The binder covered a largely hydrophobic β-sheet face of a ribbon-helix-helix domain-containing protein from a Desulfurococcaceae archaeon. All structures and binding effects described here were computed, not measured.

Target: MKRRFGVSLPEFVASKLDELAFTTNSDRSTIVTKALEEYLHEDLHEHYEHSCLGLIILVSEKPLSIREEGIVRAQFTVKASVGYITVLYVEGLYGRVKKLRQNMSRKCTVTRYIPLFCTSRRVTRSEFK

Starting minibinder: SQVQFVVDFDLDSEEVVKLFVSFLQRLLDLFSDDGDGDDEFFFAYLVYRLIFELYEILQQLGEDEREQG

The predicted pose of the binder on its target:
């Protein structure tokens, strides 16, 4: 069952929250829940080993060879002046995503992770043709 | 099935960001068959965070280049 409570937010935060709820066809409670789940991410996943979605941003001097077939769902690489920028769309157990980040950081000048948290469903196979 | 794209051309920061945003929009089309509900929120959030992180990275690396020259 859900718990209810009120919060007081700075005006600019409340405005951005309203904008995001409107543009995503959602409500403020859903957005706040997702934000808190992201902030508490390590504690939640430490205990549950859930499948998680997220993005990994990598910058490298050379093209990367990524062979984590079980968790990398899509990969997009752009050659820019700062090097190769790769974004990985990942879905898998948090521990495996964390190990992938660690493995790639050895060859990258930048490694960033944008965790989304566990979603209700992952795409189990390509249904798209 | 893993989707992979490589663009092999030196692009400025705005062009890079636009390409990755377009990539995420393609992912939304591929992985969100329903097209509404929680999946739309999650992808919109990912797009927002991706844009923010990309500009932070490009700014940081650009500052490093200025310190050299």
């Amino acid at each position: 069952m859900k718990r209810r409570f009120g919060v007081s937010l700075p005006e600019f935060v409340a405005s951005k929250l309203d904008e995001l709820a409107f543009t995503t066809n959602s409500d403020r409670s859903t957005i706040v829940t997702k934000a808190l789940e992201e902030y508490l991410h390590e504690d939640l996943h430490e205990h549950y080993e859930h499948s998680c979605l997220g993005l990994i941003i990598l910058v490298s001097e050379k093209p990367l060879s990524i062979r984590e077939e079980g968790i990398v769902r899509a990969q997009f690489t752009v050659k820019a002046s700062v090097g190769y920028i790769t974004v990985l769309y990942v879905e898998g157990l948090y521990g495996r995503v964390k190990k992938l980040r660690q493995n790639m950081s050895r060859k990258c000048t930048v490694t960033r992770y944008i965790p989304l948290f566990c979603t209700s469903r992952r795409v189990t196979r390509s249904e798209f043709k | 099935s893993q989707v992979q794209f490589v663009v092999d051309f030196d692009l400025d920061s705005e062009e890079v960001v636009k390409l990755f945003v377009s990539f995420l929009q393609r992912l939304l089309d591929l992985f969100s068959d329903d097209g509404d509900g929680d999946d739309e929120f999650f992808f919109a959030y990912l797009v927002y965070r991706l844009i923010f992180e990309l500009y932070e990275i490009l700014q940081q690396l650009g500052e490093d280049e200025r310190e050299q020259g």

The binder's strand paired with target residues Gln75 to Lys79. Its first helix lay over Phe76, Val78 and Tyr89, and its second over Leu55, Ile57 and Ile114. This design was the first reference, and all substitutions were in the binder.

## Variant 1

Together, p.Val16Ala, p.Phe31Arg and p.Leu46Val were predicted to weaken binding. Position 16 remained marginal, and Arg31 rested on target Tyr89 as phenylalanine had. The shorter Val46 kept target Leu116 but lost Leu55, a plausible cost despite new contacts around the binder's strand.

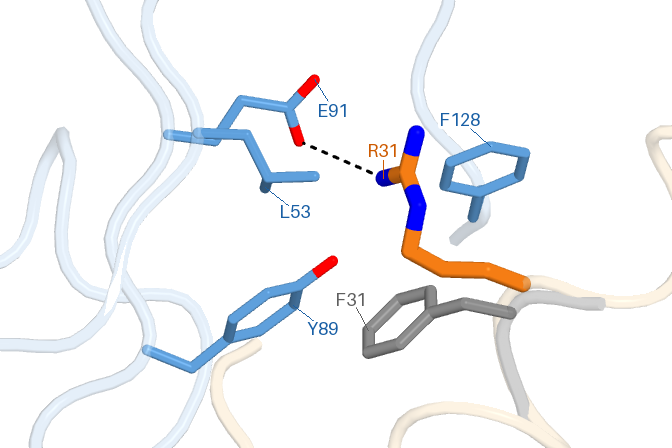
The p.Phe31Arg site near target Tyr89 and Glu91, with the old binder overlaid on the new pose (old side chain gray, new orange, target blue). In every panel, a dashed line is a polar contact in that particular model; the discussion ignores those that don't recur across predictions.

## Variant 2

With p.Asp8Leu, p.Leu27Phe and p.Phe31Arg, the design ranked higher and became the reference. In the first helix, Phe27 added target Arg73 and Phe76 to leucine's contacts with Ala74 and Tyr89. Arg31 now formed a salt bridge with target Glu91, despite the like charge of Arg73 nearby. In the loop, Leu8 met target Tyr84 instead of Lys79, which paired with binder Asp10. Any of the three could have contributed.

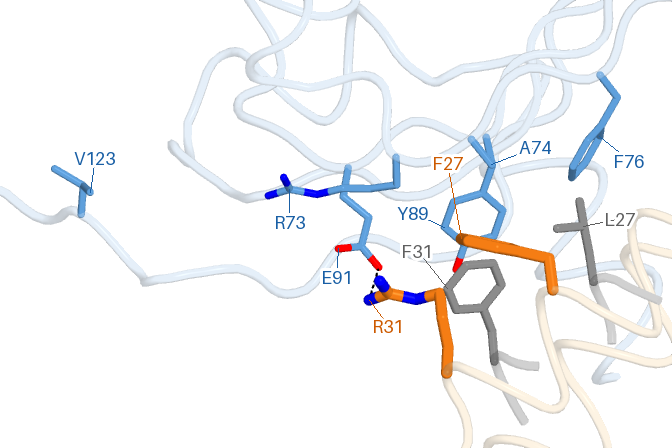
Substitutions p.Leu27Phe and p.Phe31Arg near target Arg73, Phe76, Tyr89 and Glu91.

## Variant 3

The combination p.Asp10Glu, p.Phe20Leu and p.Phe23Ala was predicted to boost binding and was carried forward. Glu10 traded a salt bridge with target Lys79 for contact with Ala80 and Ser81, including a hydrogen bond to the latter's backbone. Leu20 retained target Phe76, Val78, Ile85 and Val87, and Ala23 still touched Phe76. The smaller side chains may have let the binder settle better, since its Val7 gained target Val78 and its Leu11 a backbone hydrogen bond with Lys79.

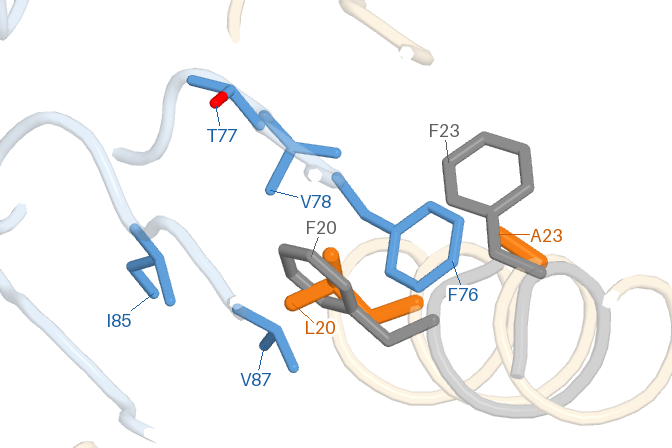
Substitutions p.Phe20Leu and p.Phe23Ala beside target Phe76, Val78, Ile85 and Val87.

## Variant 4

Combining p.Gln4Tyr, p.Arg31Asn, p.Leu46Tyr and p.Leu50Ile was predicted to destabilize the complex severely, and no reliable pose emerged. Asparagine could not reproduce Arg31's salt bridge to target Glu91. The two second-helix leucines had shared target Leu55, and reshaping both may have spoiled that fit.

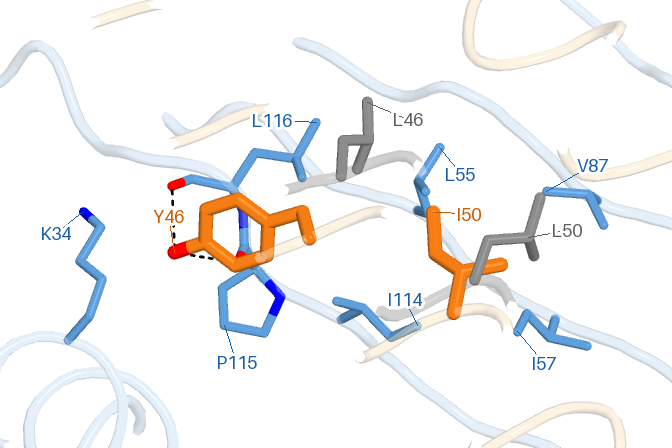
Substitutions p.Leu46Tyr and p.Leu50Ile near target Leu55, Ile57, Val87 and Leu116.

## Variant 5

The variant with p.Glu10Leu, p.Leu24Val and p.Leu46Trp ranked far lower, its placement uncertain. Binder Leu24 and Leu46 had both contacted target Leu55, so shrinking one and enlarging the other probably disturbed their packing. Leu10 also lacked a side chain able to hydrogen-bond to target Ser81.

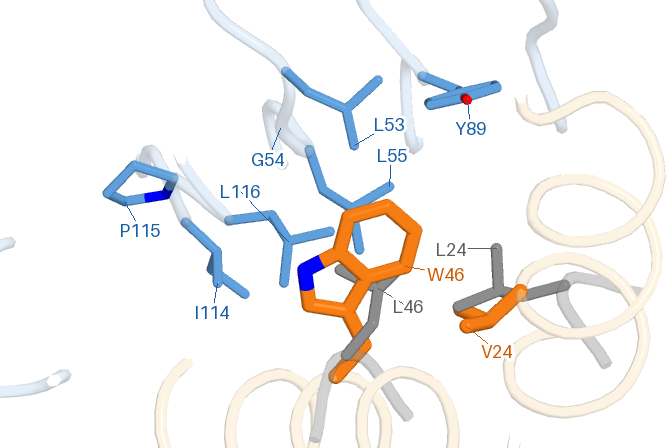
Substitutions p.Leu46Trp and p.Leu24Val around target Leu55, Tyr89 and Leu116.

## Variant 6

Introducing p.Leu50Ser, p.Glu53Leu and p.Leu61Asn was expected to hurt greatly. Without a dependable pose, only the old contacts offered clues. Polar residues replaced leucines that had covered target Leu55, Ile57 and Val87, and Val59, Val82 and Val110, respectively. Meanwhile, position 53 gave up the charge that had paired with target Arg112.

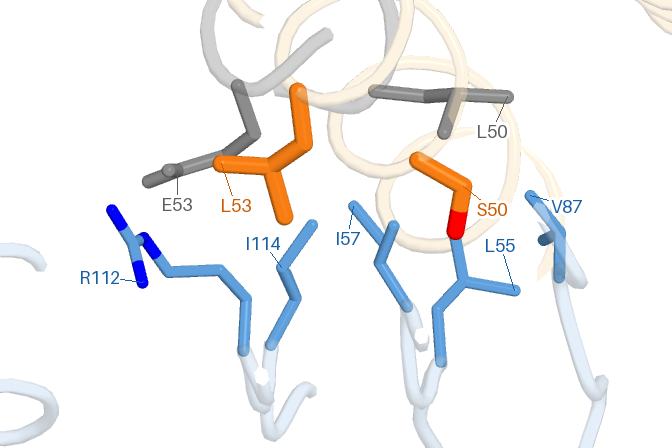
Substitutions p.Leu50Ser and p.Glu53Leu, overlaid on the earlier pose near target Ile57 and Arg112.

## Variant 7

The set p.Val3Thr, p.Arg31Pro and p.Leu50Phe was predicted to diminish binding sharply. Thr3 kept its backbone pairing with target Gln75 but lost Arg73 and Ala74. Pro31 abandoned target Tyr89 and Glu91, and proline may also have distorted the helix. Phe50 added target Ile114 to leucine's contacts, evidently not enough to compensate.

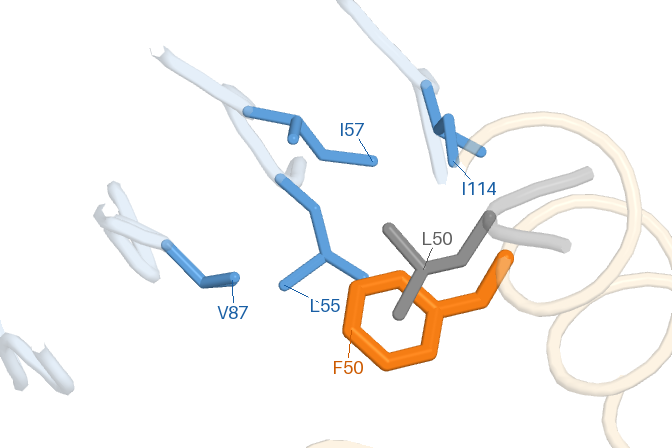
Substitution p.Leu50Phe among target Leu55, Ile57, Val87 and Ile114.

## Variant 8

A far lower rank followed p.Val6Ile, p.Ala23Val, p.Leu54Lys and p.Leu58Phe, with no trustworthy pose. Binder Val6 had touched target Thr77, and Ala23 had touched Phe76. Both leucines had only grazed the target near Ile85, so lost contacts explained little. Added bulk, or lysine's charge beside a hydrophobic patch, may have mattered.

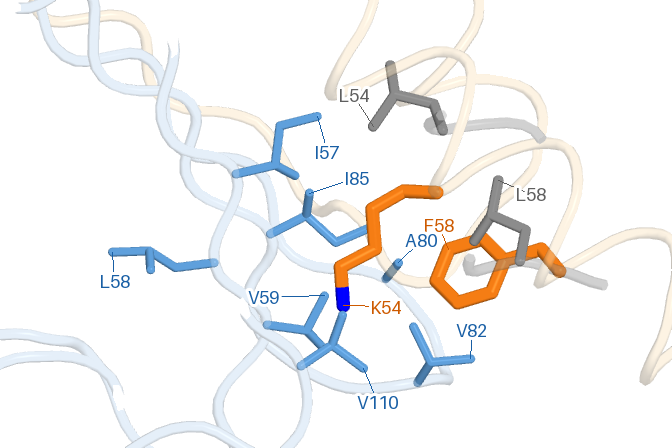
Substitutions p.Leu54Lys and p.Leu58Phe, overlaid on the earlier pose near target Ile57, Val82 and Ile85.

## Variant 9

Jointly, p.Arg31Leu, p.Leu54Phe and p.Leu61Ile were predicted to weaken binding drastically, leaving the pose unresolved. Leucine could replace neither Arg31's hydrogen bond to target Tyr89 nor its salt bridge to Glu91. Ile61 kept the hydrophobic character suited to target Val59, Val82 and Val110, though its branching, like the bulk of Phe54, may have fitted poorly.

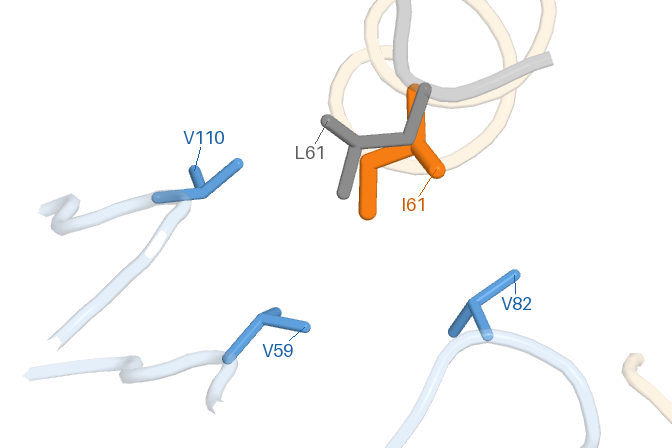
Substitution p.Leu61Ile beside target Val59, Val82 and Val110.

## Variant 10

Together, p.Gln2Val, p.Val16Ala, p.Asp39Glu and p.Glu65Gln were predicted to stabilize the complex, making this the reference. Val2 extended its packing from target Val72 to Ala74. Glu39, one methylene longer than the unengaged aspartate, reached target Arg122 in a salt bridge. These were the likeliest gains, since Ala16 only brushed the target and position 65 stayed out of steady contact. Elsewhere, binder Glu10 paired with target Lys79, while binder Arg31 slipped off Tyr89.

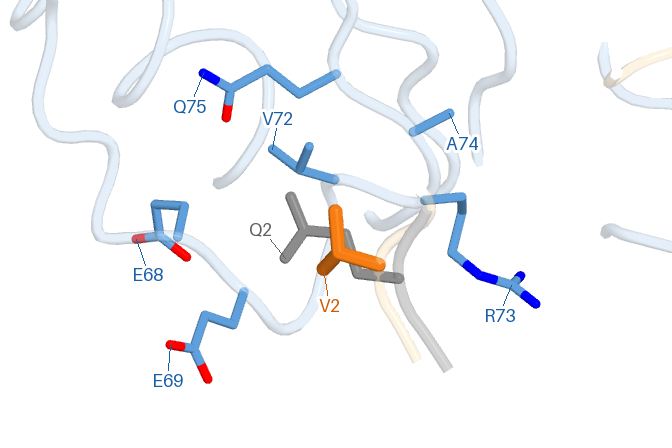
Substitution p.Gln2Val near target Val72 and Ala74.

## Variant 11

With p.Leu20Trp, p.Phe27Tyr and p.Glu39Tyr, the design ranked far lower and could not be placed reliably. Tryptophan may have overfilled leucine's site among target Phe76, Val78, Ile85 and Val87. Tyr27 added a hydroxyl to a ring with several close neighbours, and Tyr39 removed the charge facing target Arg122.

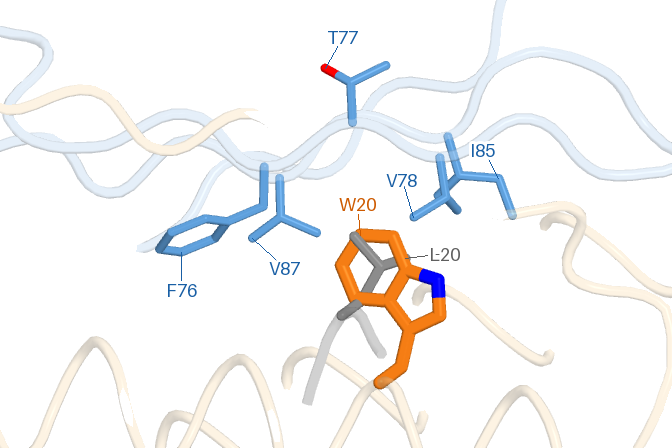
Substitution p.Leu20Trp, overlaid on the earlier pose near target Phe76, Val78, Ile85 and Val87.

## Variant 12

The trio p.Val2Glu, p.Glu10Trp and p.Leu46Tyr was expected to hurt. Glu2 lost valine's packing on target Val72 and Ala74, and Trp10 kept Ala80 but lost the Lys79 salt bridge. Tyr46, like valine earlier, touched target Leu116 without Leu55, suggesting that leucine's shape mattered for spanning both.

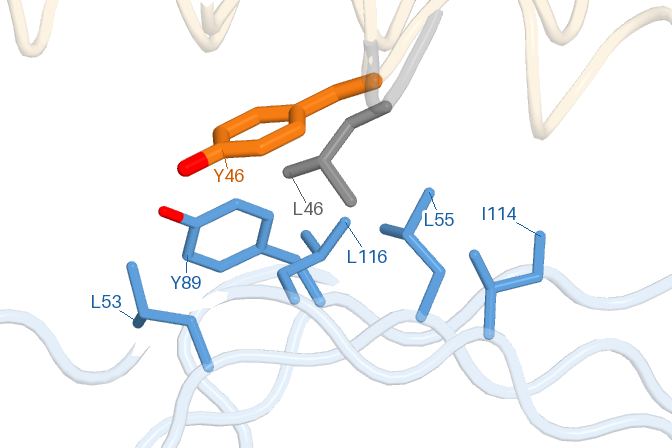
Substitution p.Leu46Tyr near target Leu55 and Leu116.

## Variant 13

Making p.Leu19Phe, p.Leu24His, p.Glu53Asp and p.Gln60Tyr was predicted to diminish binding greatly, and the pose became uncertain. His24 brought polarity to a site that had faced target Leu55 and Phe76. Binder Glu53 and Gln60 had both bonded to target Arg112, which the shorter aspartate and bulkier tyrosine may have struggled to do.

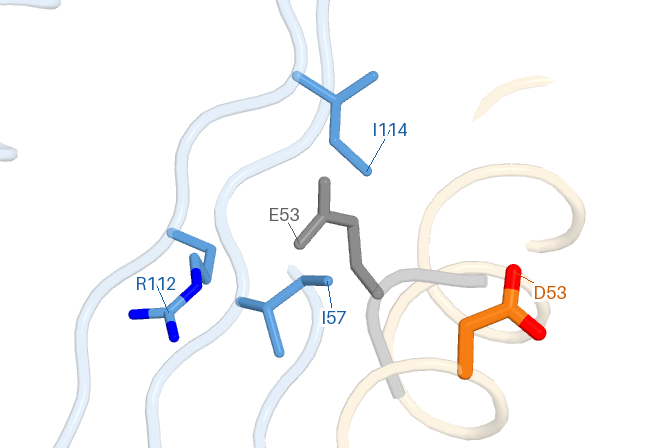
Substitution p.Glu53Asp, overlaid on the earlier pose near target Ile57, Arg112 and Ile114.

## Variant 14

Substitutions p.Val6Phe, p.Leu8Met and p.Glu10Phe ranked far lower, without a credible pose. The original side chains had met target Thr77, Tyr84 and Lys79, respectively. Phe10 could not form a salt bridge, but Trp10 had lacked one too and still docked, so that loss alone seemed an incomplete explanation.

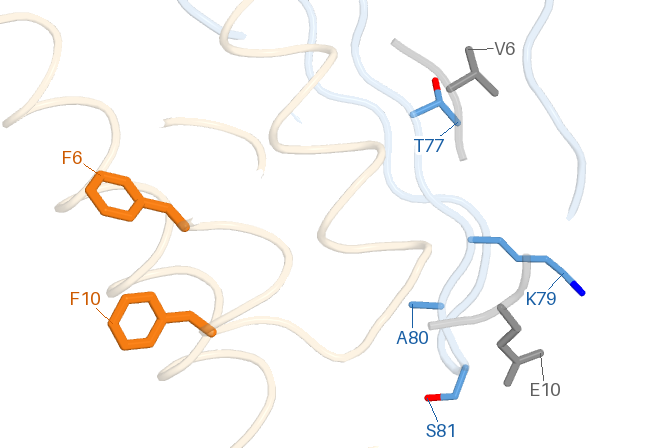
Substitutions p.Glu10Phe and p.Val6Phe, overlaid on the earlier pose near target Thr77 and Lys79.

## Variant 15

The combination p.Glu10Leu, p.Phe27Tyr and p.Arg31Leu was predicted to destabilize the complex severely, again leaving no clear pose. It removed the binder's charged partners for target Lys79 and Glu91. Relieving Arg31's possible repulsion from target Arg122 apparently did not offset this, and Tyr27's hydroxyl may have added to the cost.

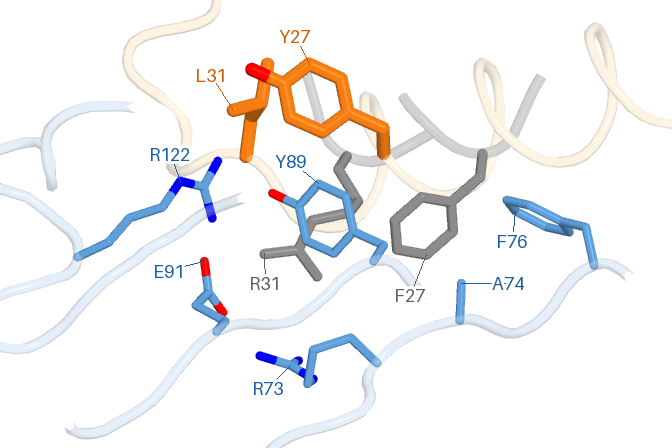
Substitutions p.Phe27Tyr and p.Arg31Leu, overlaid on the earlier pose near target Phe76, Tyr89 and Glu91.

## Variant 16

Together, p.Val3Gln, p.Ala16His and p.Phe27Trp were expected to hurt badly and gave no convincing pose. Glutamine replaced a valine that had packed on target Ala74 and anchored the strand pairing, while histidine added bulk near target Val78. Tryptophan may have been too large for phenylalanine's place among target Arg73, Ala74, Phe76 and Tyr89.

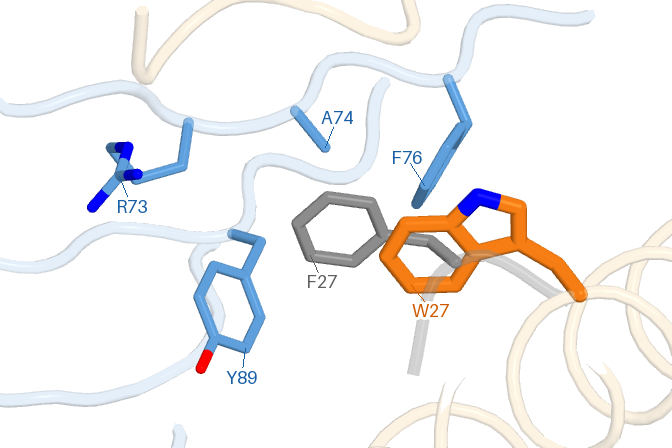
Substitution p.Phe27Trp, overlaid on the earlier pose near target Arg73, Ala74, Phe76 and Tyr89.

## What the predictions favored

Variant 10, which also carried the substitutions of variants 2 and 3, was the best design. It ranked far higher than the start and had a confidently predicted interface.

Final sequence: SVVQFVVLFELDSEEAVKLLVSALQRFLDLRSDDGDGDEEFFFAYLVYRLIFELYEILQQLGEDQREQG

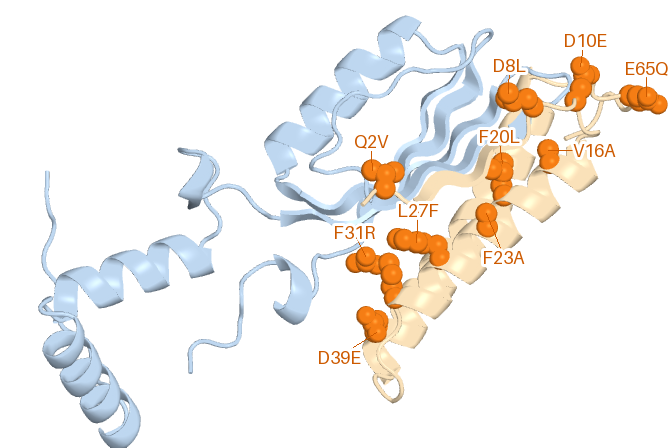
The final complex, with the target pale blue, the binder pale orange and side chains changed from the start as orange spheres.

No substitution was tested alone, so individual preferences remained inferences. The predictions favored a binder strand whose Val3, Phe5 and Val7 paired with the target backbone from Arg73 to Lys79, flanked by hydrophobic Val2 and Leu8. Over the sheet they favored fit above bulk: leucines at binder positions 20, 24, 46, 50 and 61, a small Ala23, and Phe27 against target Phe76 and Tyr89.

Around this core they favored long, complementary charges: binder Glu10 with target Lys79, Arg31 with Glu91, Glu39 with Arg122 and Glu53 with Arg112. The changes to avoid were those that recurred in lower-ranked variants: removing these charges, making the core polar, enlarging Phe27, or swapping the core leucines for β-branched or aromatic residues.